Biochemist: The target is a protein annotated as CBS, from Candidatus Defluviicoccus seviourii, possibly just one domain of it, and the design is a 91-residue minibinder.

Target sequence: MVHSSVRSLLTGRDLIVLSPLQTVFEAAGILSSQIIGGAPVLEGDQLVGIFTERDVLRRVVASDRDPKATRVGDVMTPRPRTIEAAAPLVKAFAMMCAGQFRHLPVMDGDGTVVAMLSMRDIPVEYRILHQQWSDWTKLDTYPSAAI

Starting binder: SEELKKKSIKTFKEMVKATKKQLKENPDLDEELKDIQNNLISQPKKAIRKIKKGEVSDEQIIQLLIIFGLFHFMVSKMVEEEAKEIKEAKQ

Computed backbone of the complex, before any changes:
Amino acid sequence: MVHSSVRSLLTGRDLIVLSPLQTVFEAAGILSSQIIGGAPVLEGDQLVGIFTERDVLRRVVASDRDPKATRVGDVMTPRPRTIEAAAPLVKAFAMMCAGQFRHLPVMDGDGTVVAMLSMRDIPVEYRILHQQWSDWTKLDTYPSAAI
Amino acid sequence: SEELKKKSIKTFKEMVKATKKQLKENPDLDEELKDIQNNLISQPKKAIRKIKKGEVSDEQIIQLLIIFGLFHFMVSKMVEEEAKEIKEAKQ
Repeated sequence: MVHSSVRSLLTGRDLIVLSPLQTVFEAAGILSSQIIGGAPVLEGDQLVGIFTERDVLRRVVASDRDPKATRVGDVMTPRPRTIEAAAPLVKAFAMMCAGQFRHLPVMDGDGTVVAMLSMRDIPVEYRILHQQWSDWTKLDTYPSAAI
Repeated sequence: SEELKKKSIKTFKEMVKATKKQLKENPDLDEELKDIQNNLISQPKKAIRKIKKGEVSDEQIIQLLIIFGLFHFMVSKMVEEEAKEIKEAKQ
């Protein structure tokens, strides 16, 4: 586990990418049809963001924006944290805990995006710990219901 | 219990001290590892404060000991391996 790399979690599935110029409607359809929670957003070959189900919920639906009139580039998560394929798995997990996110673009040595790592790809024992860490941070965020 | 609170606070203080030492001794670590280590300083400190204020139950304290213990162990080992690789690359 400690010596496993991010590369060991990659399945060889085709990478699904989005463009910042796509509508949210089109991009959400791709996420749904491919059964994925997020995808990297590329402008040409350059990683410019990630677009996730969380972005749709928070920045489109909850913000009362029209998915057919809103572009991915307007609501995506810009300048995402990334991880190298050769990096330790534990590093990916620790980044997701510290930053409270579930998706990381995976980069090859030449700066090319080669995959999108999801917390779902991480072994179950880490996923349990990630949920417990998330519950801890939410306890600090939400006030007590009774005083 | 008061013994659980006292022991857990001591444990979290030791984790913070160890993490601070590791951070100081390894200035060449990348920014992501430093950010992770800073999180392992701030979060146990926050837990200490909540325990002292009585804001967490004994069951929650036990859960925090498990969570922070596992996370601290994994990150500490990862930092040790990264530091070793950096040192060997300079030889």

Where do they meet?

Structural biologist: The binder's second and third helices lie against a mostly helical site. The target offers a nonpolar patch around F93, A94 and M95, two tryptophans, W133 and W136, and charges at R81, K91 and D140. Every structure and outcome here is a computed prediction, with no binding measurements behind it.

Biochemist: How does the binder fare with D30T, E32M, K46Q and L64K?

Structural biologist: It underperforms badly in silico, with no reliable placement on the target. The parent sequence's D30, E32 and K46 form salt bridges with target K91, R81 and D140, while its L64 rests on W136. All three charges go and a nonpolar contact gains a charge, so no single substitution can be blamed.

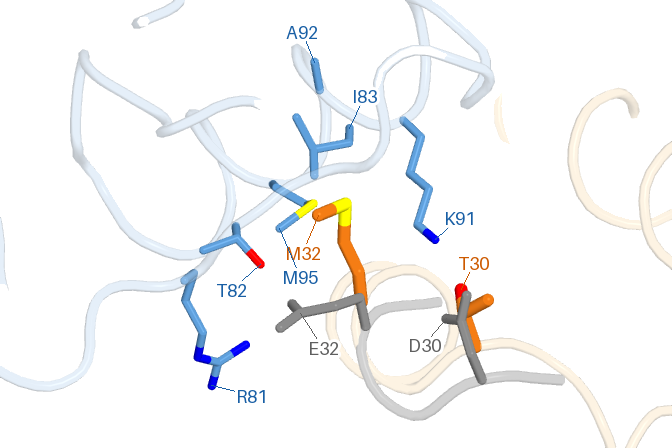
E32M and D30T near target R81, K91 and M95, with the variant overlaid on the earlier pose, old side chains gray, new ones orange and target residues blue. Each close-up shows one of several predicted models, with close polar atoms joined by dashes; only those that persist from model to model count as bonds in the text.

Biochemist: What about E32D with N39V, both in helix 2?

Structural biologist: This variant outperforms the start in silico and becomes the parent sequence. The shorter acid still pairs with target R81 and touches M95. Valine keeps asparagine's contact with target A98 and adds W133, plausibly a better match for that nonpolar surface, though either substitution could be responsible.

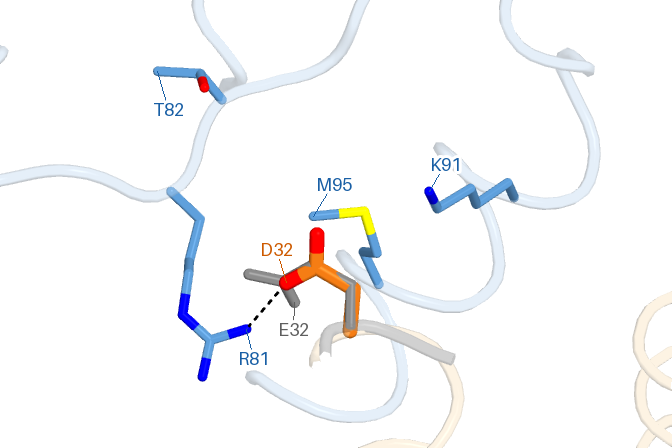
E32D beside target R81, K91 and M95.

Biochemist: And K46R, F71M and M74I?

Structural biologist: Together they outperform the parent sequence in silico, and all carry forward. Arginine keeps lysine's bridge to target D140, lies against W136 and T137, and hydrogen-bonds to the W136 backbone. Binder K50 also gains a bridge to D140. In helix 3, M71 retains target F93, A94 and W133 but loses C97, while I74 trades F93 and Y126 for V90. Arginine's extra hydrogen bonding may help, but it isn't isolated.

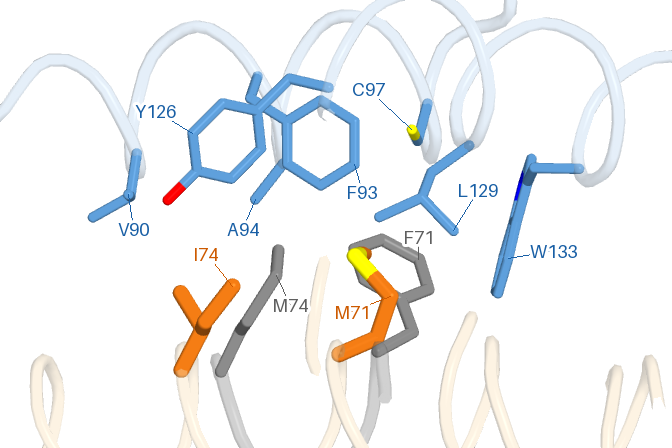
F71M and M74I among target V90, F93, A94 and W133.

Biochemist: What does K50N do?

Structural biologist: It underperforms by a wide margin in silico. Lysine in helix 2 reaches target W136 and L139 and pairs with D140, whereas the short, neutral asparagine retains only W136. Both length and positive charge seem to matter.

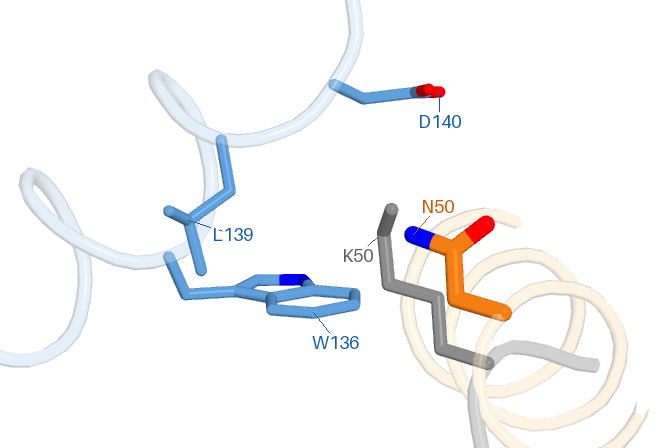
K50N with target W136, L139 and D140.

Biochemist: Suppose we take D32S, Q43Y and I74M.

Structural biologist: The variant underperforms heavily in silico, and its position on the target is uncertain. Serine cannot form D32's salt bridge with target R81. A bulky tyrosine replaces the glutamine that touches W133 and hydrogen-bonds to W136, and methionine returns where I74 meets V90. Their effects can't be separated.

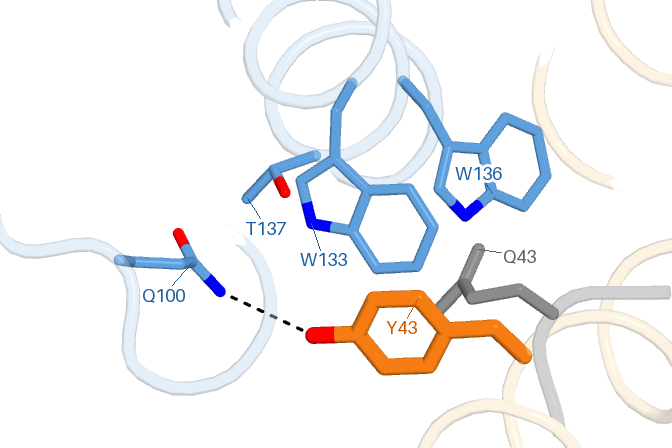
Q43Y near target W133, W136 and T137.

Biochemist: How about I36V and I67R?

Structural biologist: In silico the pair greatly underperforms, leaving no dependable model of the complex. Binder I36 covers target A94, M95 and A98, and I67 lies against Q132 and W133. Valine removes just one carbon, while arginine brings a long, charged chain into a packed spot. I suspect the arginine, without proof.

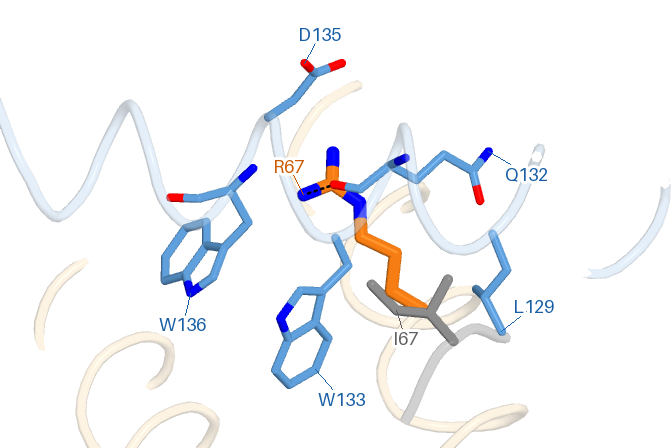
I67R beside target L129, Q132 and W133.

Biochemist: And I36D, Q43L, R46K and I74V together?

Structural biologist: They underperform severely in silico, with no trustworthy binding mode. Aspartate puts a charge where I36 meets the target's nonpolar patch, and leucine cannot make Q43's hydrogen bond to W136. Lysine lacks the guanidinium group R46 brings to W136 and D140, and valine shortens the side chain facing V90. Any could contribute.

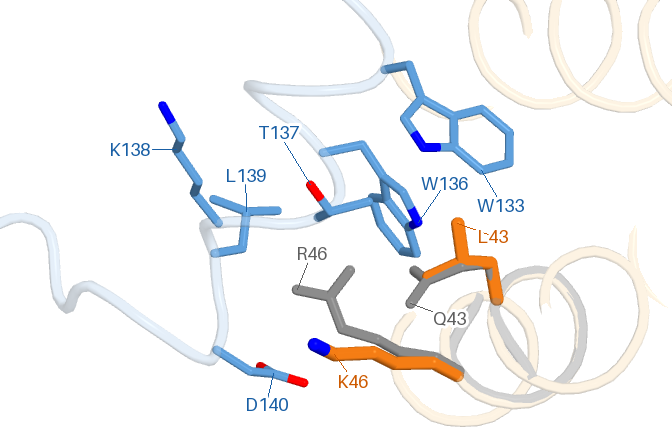
R46K and Q43L near target W133, W136 and D140, with the variant overlaid on the earlier pose.

Biochemist: What happens with F68K alone?

Structural biologist: That substitution is enough to underperform sharply in silico, and no convincing complex emerges. From helix 3, F68 nestles against both target W133 and W136. Lysine probably can't replace the ring's broad nonpolar surface, and burying its charge would be costly.

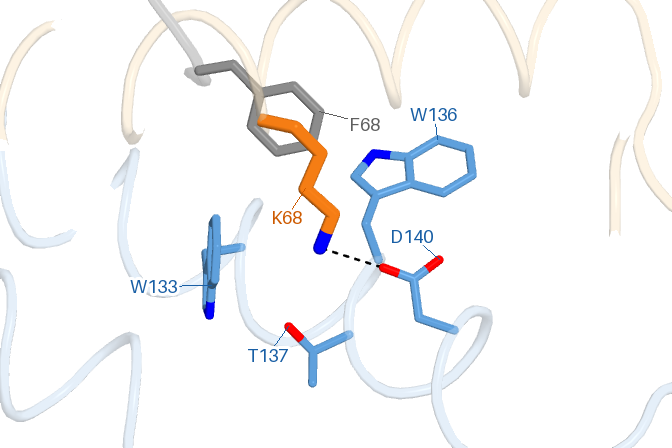
F68K beside target W133 and W136.

Biochemist: And R46W?

Structural biologist: It substantially underperforms the parent sequence in silico. Tryptophan touches target W136, L139 and D140, but arginine's salt bridge and backbone hydrogen bond disappear. Nearby binder K50 also loses its hold on W136 and D140. Apparently bulk cannot stand in for these polar interactions.

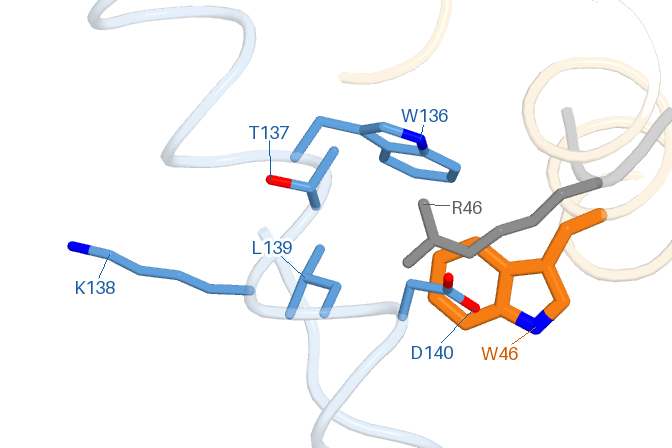
R46W with target W136, L139 and D140.

Biochemist: What does D32F give?

Structural biologist: A variant that underperforms by a long way in silico. The ring contacts target R81, M95 and F101, but the aspartate's bridge to R81 is gone. Binder D35 loses R81 too, D30 switches from K91 to R81, and I36 leaves A94. The ring seems to unsettle the surrounding charge pairs.

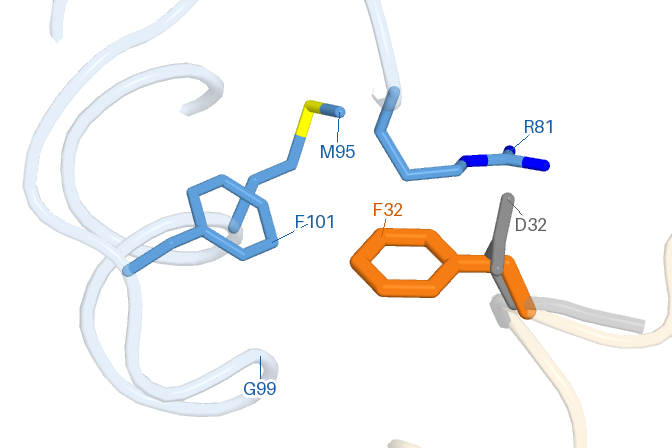
D32F near target R81, M95 and F101, with the old binder overlaid on the new pose.

Biochemist: What about M78L, in helix 3?

Structural biologist: Leucine outperforms methionine in silico and joins the parent sequence. It keeps target V90 and K91 and adds P88. Binder I74 also gains target F93, although Q43 slips off W133. A branched, less flexible side chain may fit this surface more snugly.

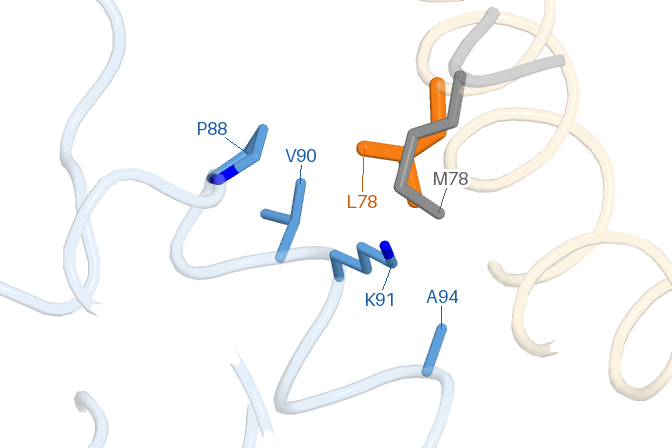
M78L against target P88, V90 and K91.

Biochemist: How do K7A, P44L, K77G and E81Y fare?

Structural biologist: The set outperforms the parent sequence in silico and is kept. None of the original four has a lasting target contact, and of the replacements only binder Y81 does, laying its ring on target H3 and P88. Binder M71 and I74 also shift from target A94 and V90 toward L129 and Y126. The tyrosine may usefully extend the interface, but the others could act through the binder's fold.

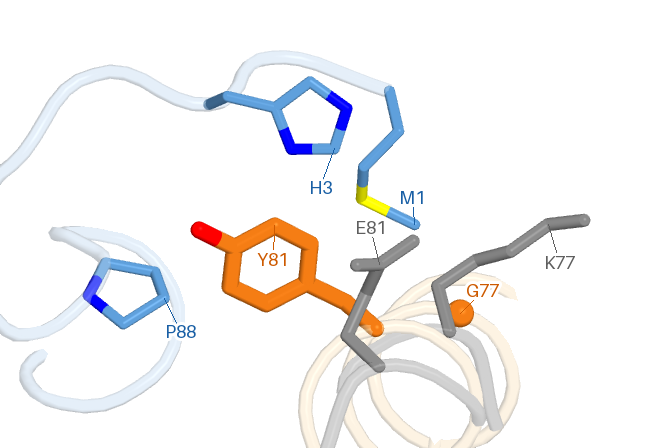
E81Y and K77G near target M1, H3 and P88.

Biochemist: And D32W?

Structural biologist: In silico it underperforms considerably. Tryptophan spreads over target R81, K91, A94 and M95, giving up the bridge to R81. Binder D30 and L33 lose K91 and I36 loses M95, although binder E82 picks up K91. As with phenylalanine, a ring here appears to cost the neighbors their contacts.

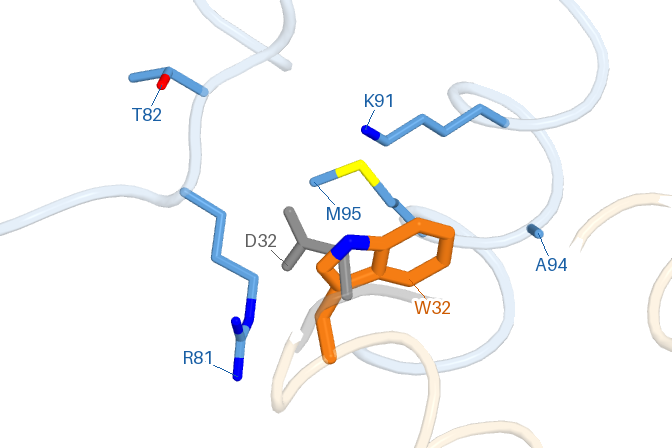
D32W among target R81, K91, A94 and M95.

Biochemist: What of L33R, Q43N, A47S and F68M?

Structural biologist: This combination falls far behind, underperforming in silico with no well-defined docking position. Arginine replaces a leucine that lies against target K91, potentially bringing like charges together. The other three all contact target W136 in the parent sequence, and become shorter, more polar and nonaromatic, respectively. The cause remains unresolved.

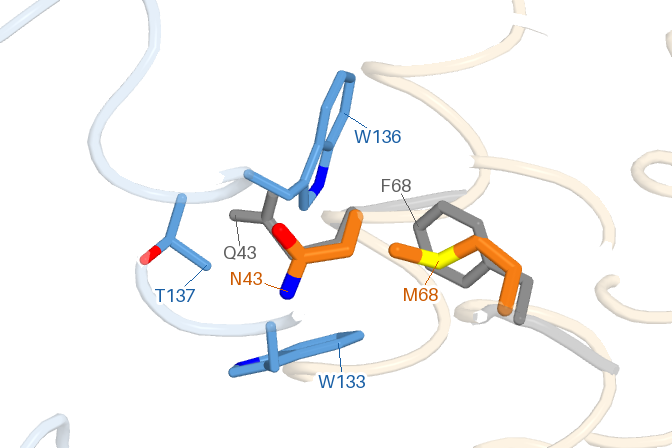
Q43N and F68M near target W133 and W136, with the variant overlaid on the earlier pose.

Biochemist: And L33I, L70P, L78M and Y81K?

Structural biologist: They roughly match the parent sequence in silico and aren't adopted. Binder I33 and P70 only graze target K91 and L129, where the leucines sit firmly. M78 loses target P88, and binder K81 just brushes H3. With thinner contacts and a proline in a helix, I'd expect a penalty, so the structure doesn't explain this result.

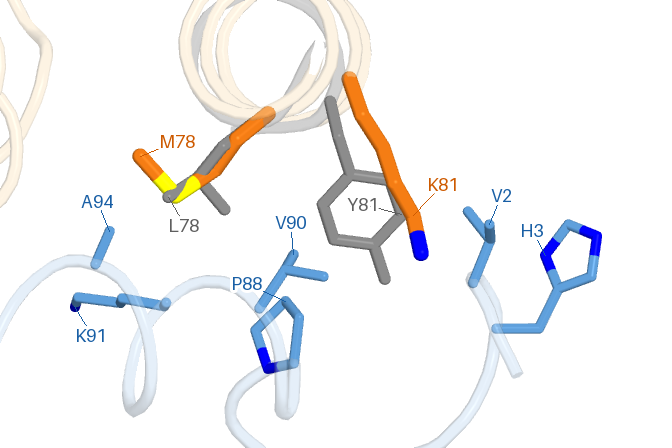
L78M and Y81K near target H3, P88, V90 and K91.

Biochemist: What does I36V do by itself?

Structural biologist: It performs about level in silico, so isoleucine stays. Valine keeps target A94 and M95 and also touches A98. That tolerance points toward I67R as the problem in the earlier pair, although the parent sequence has since changed.

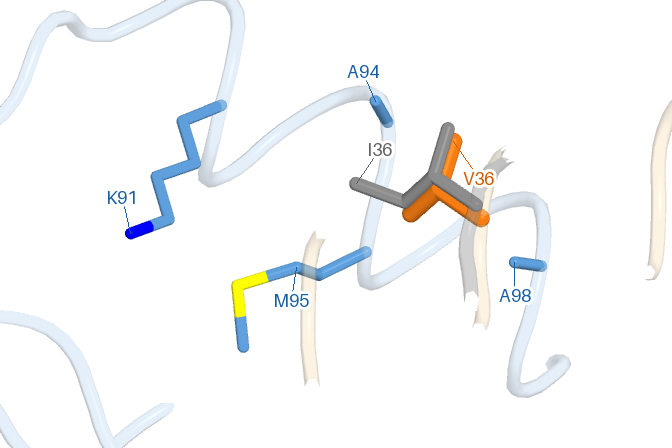
I36V against target A94, M95 and A98.

Biochemist: Which design comes out best overall?

Structural biologist: The one carrying K7A, E32D, N39V, P44L, K46R, F71M, M74I, K77G, M78L and E81Y. It far outperforms the start in silico, with a confidently predicted interface.

Final binder: SEELKKASIKTFKEMVKATKKQLKENPDLDEDLKDIQNVLISQLKRAIRKIKKGEVSDEQIIQLLIIFGLMHFIVSGLVEYEAKEIKEAKQ

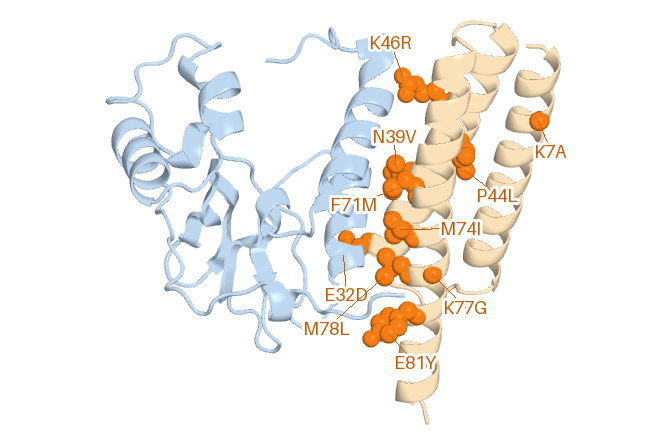
The final complex, with the target pale blue, the binder pale orange and side chains that differ from the start as orange spheres.

Biochemist: So what does this target want from a binder?

Structural biologist: The predictions favor a nonpolar center flanked by matched charges. Single substitutions give the clearest support for binder F68 against target W133 and W136, long basic side chains at binder 46 and 50 facing D140, an acid at 32 facing R81, and leucine at 78 against P88 and V90. Isoleucine or valine suits binder position 36.

Less directly, they favor nonpolar side chains at binder 39, 64, 67, 71 and 74, with Q43 hydrogen-bonding to target W136 and D30 and D35 pairing with K91 and R81. Binder Y81 may help but seems dispensable. They argue against rings at 32 or 46, a short neutral residue at 50, and positive charge at 68 and probably 67.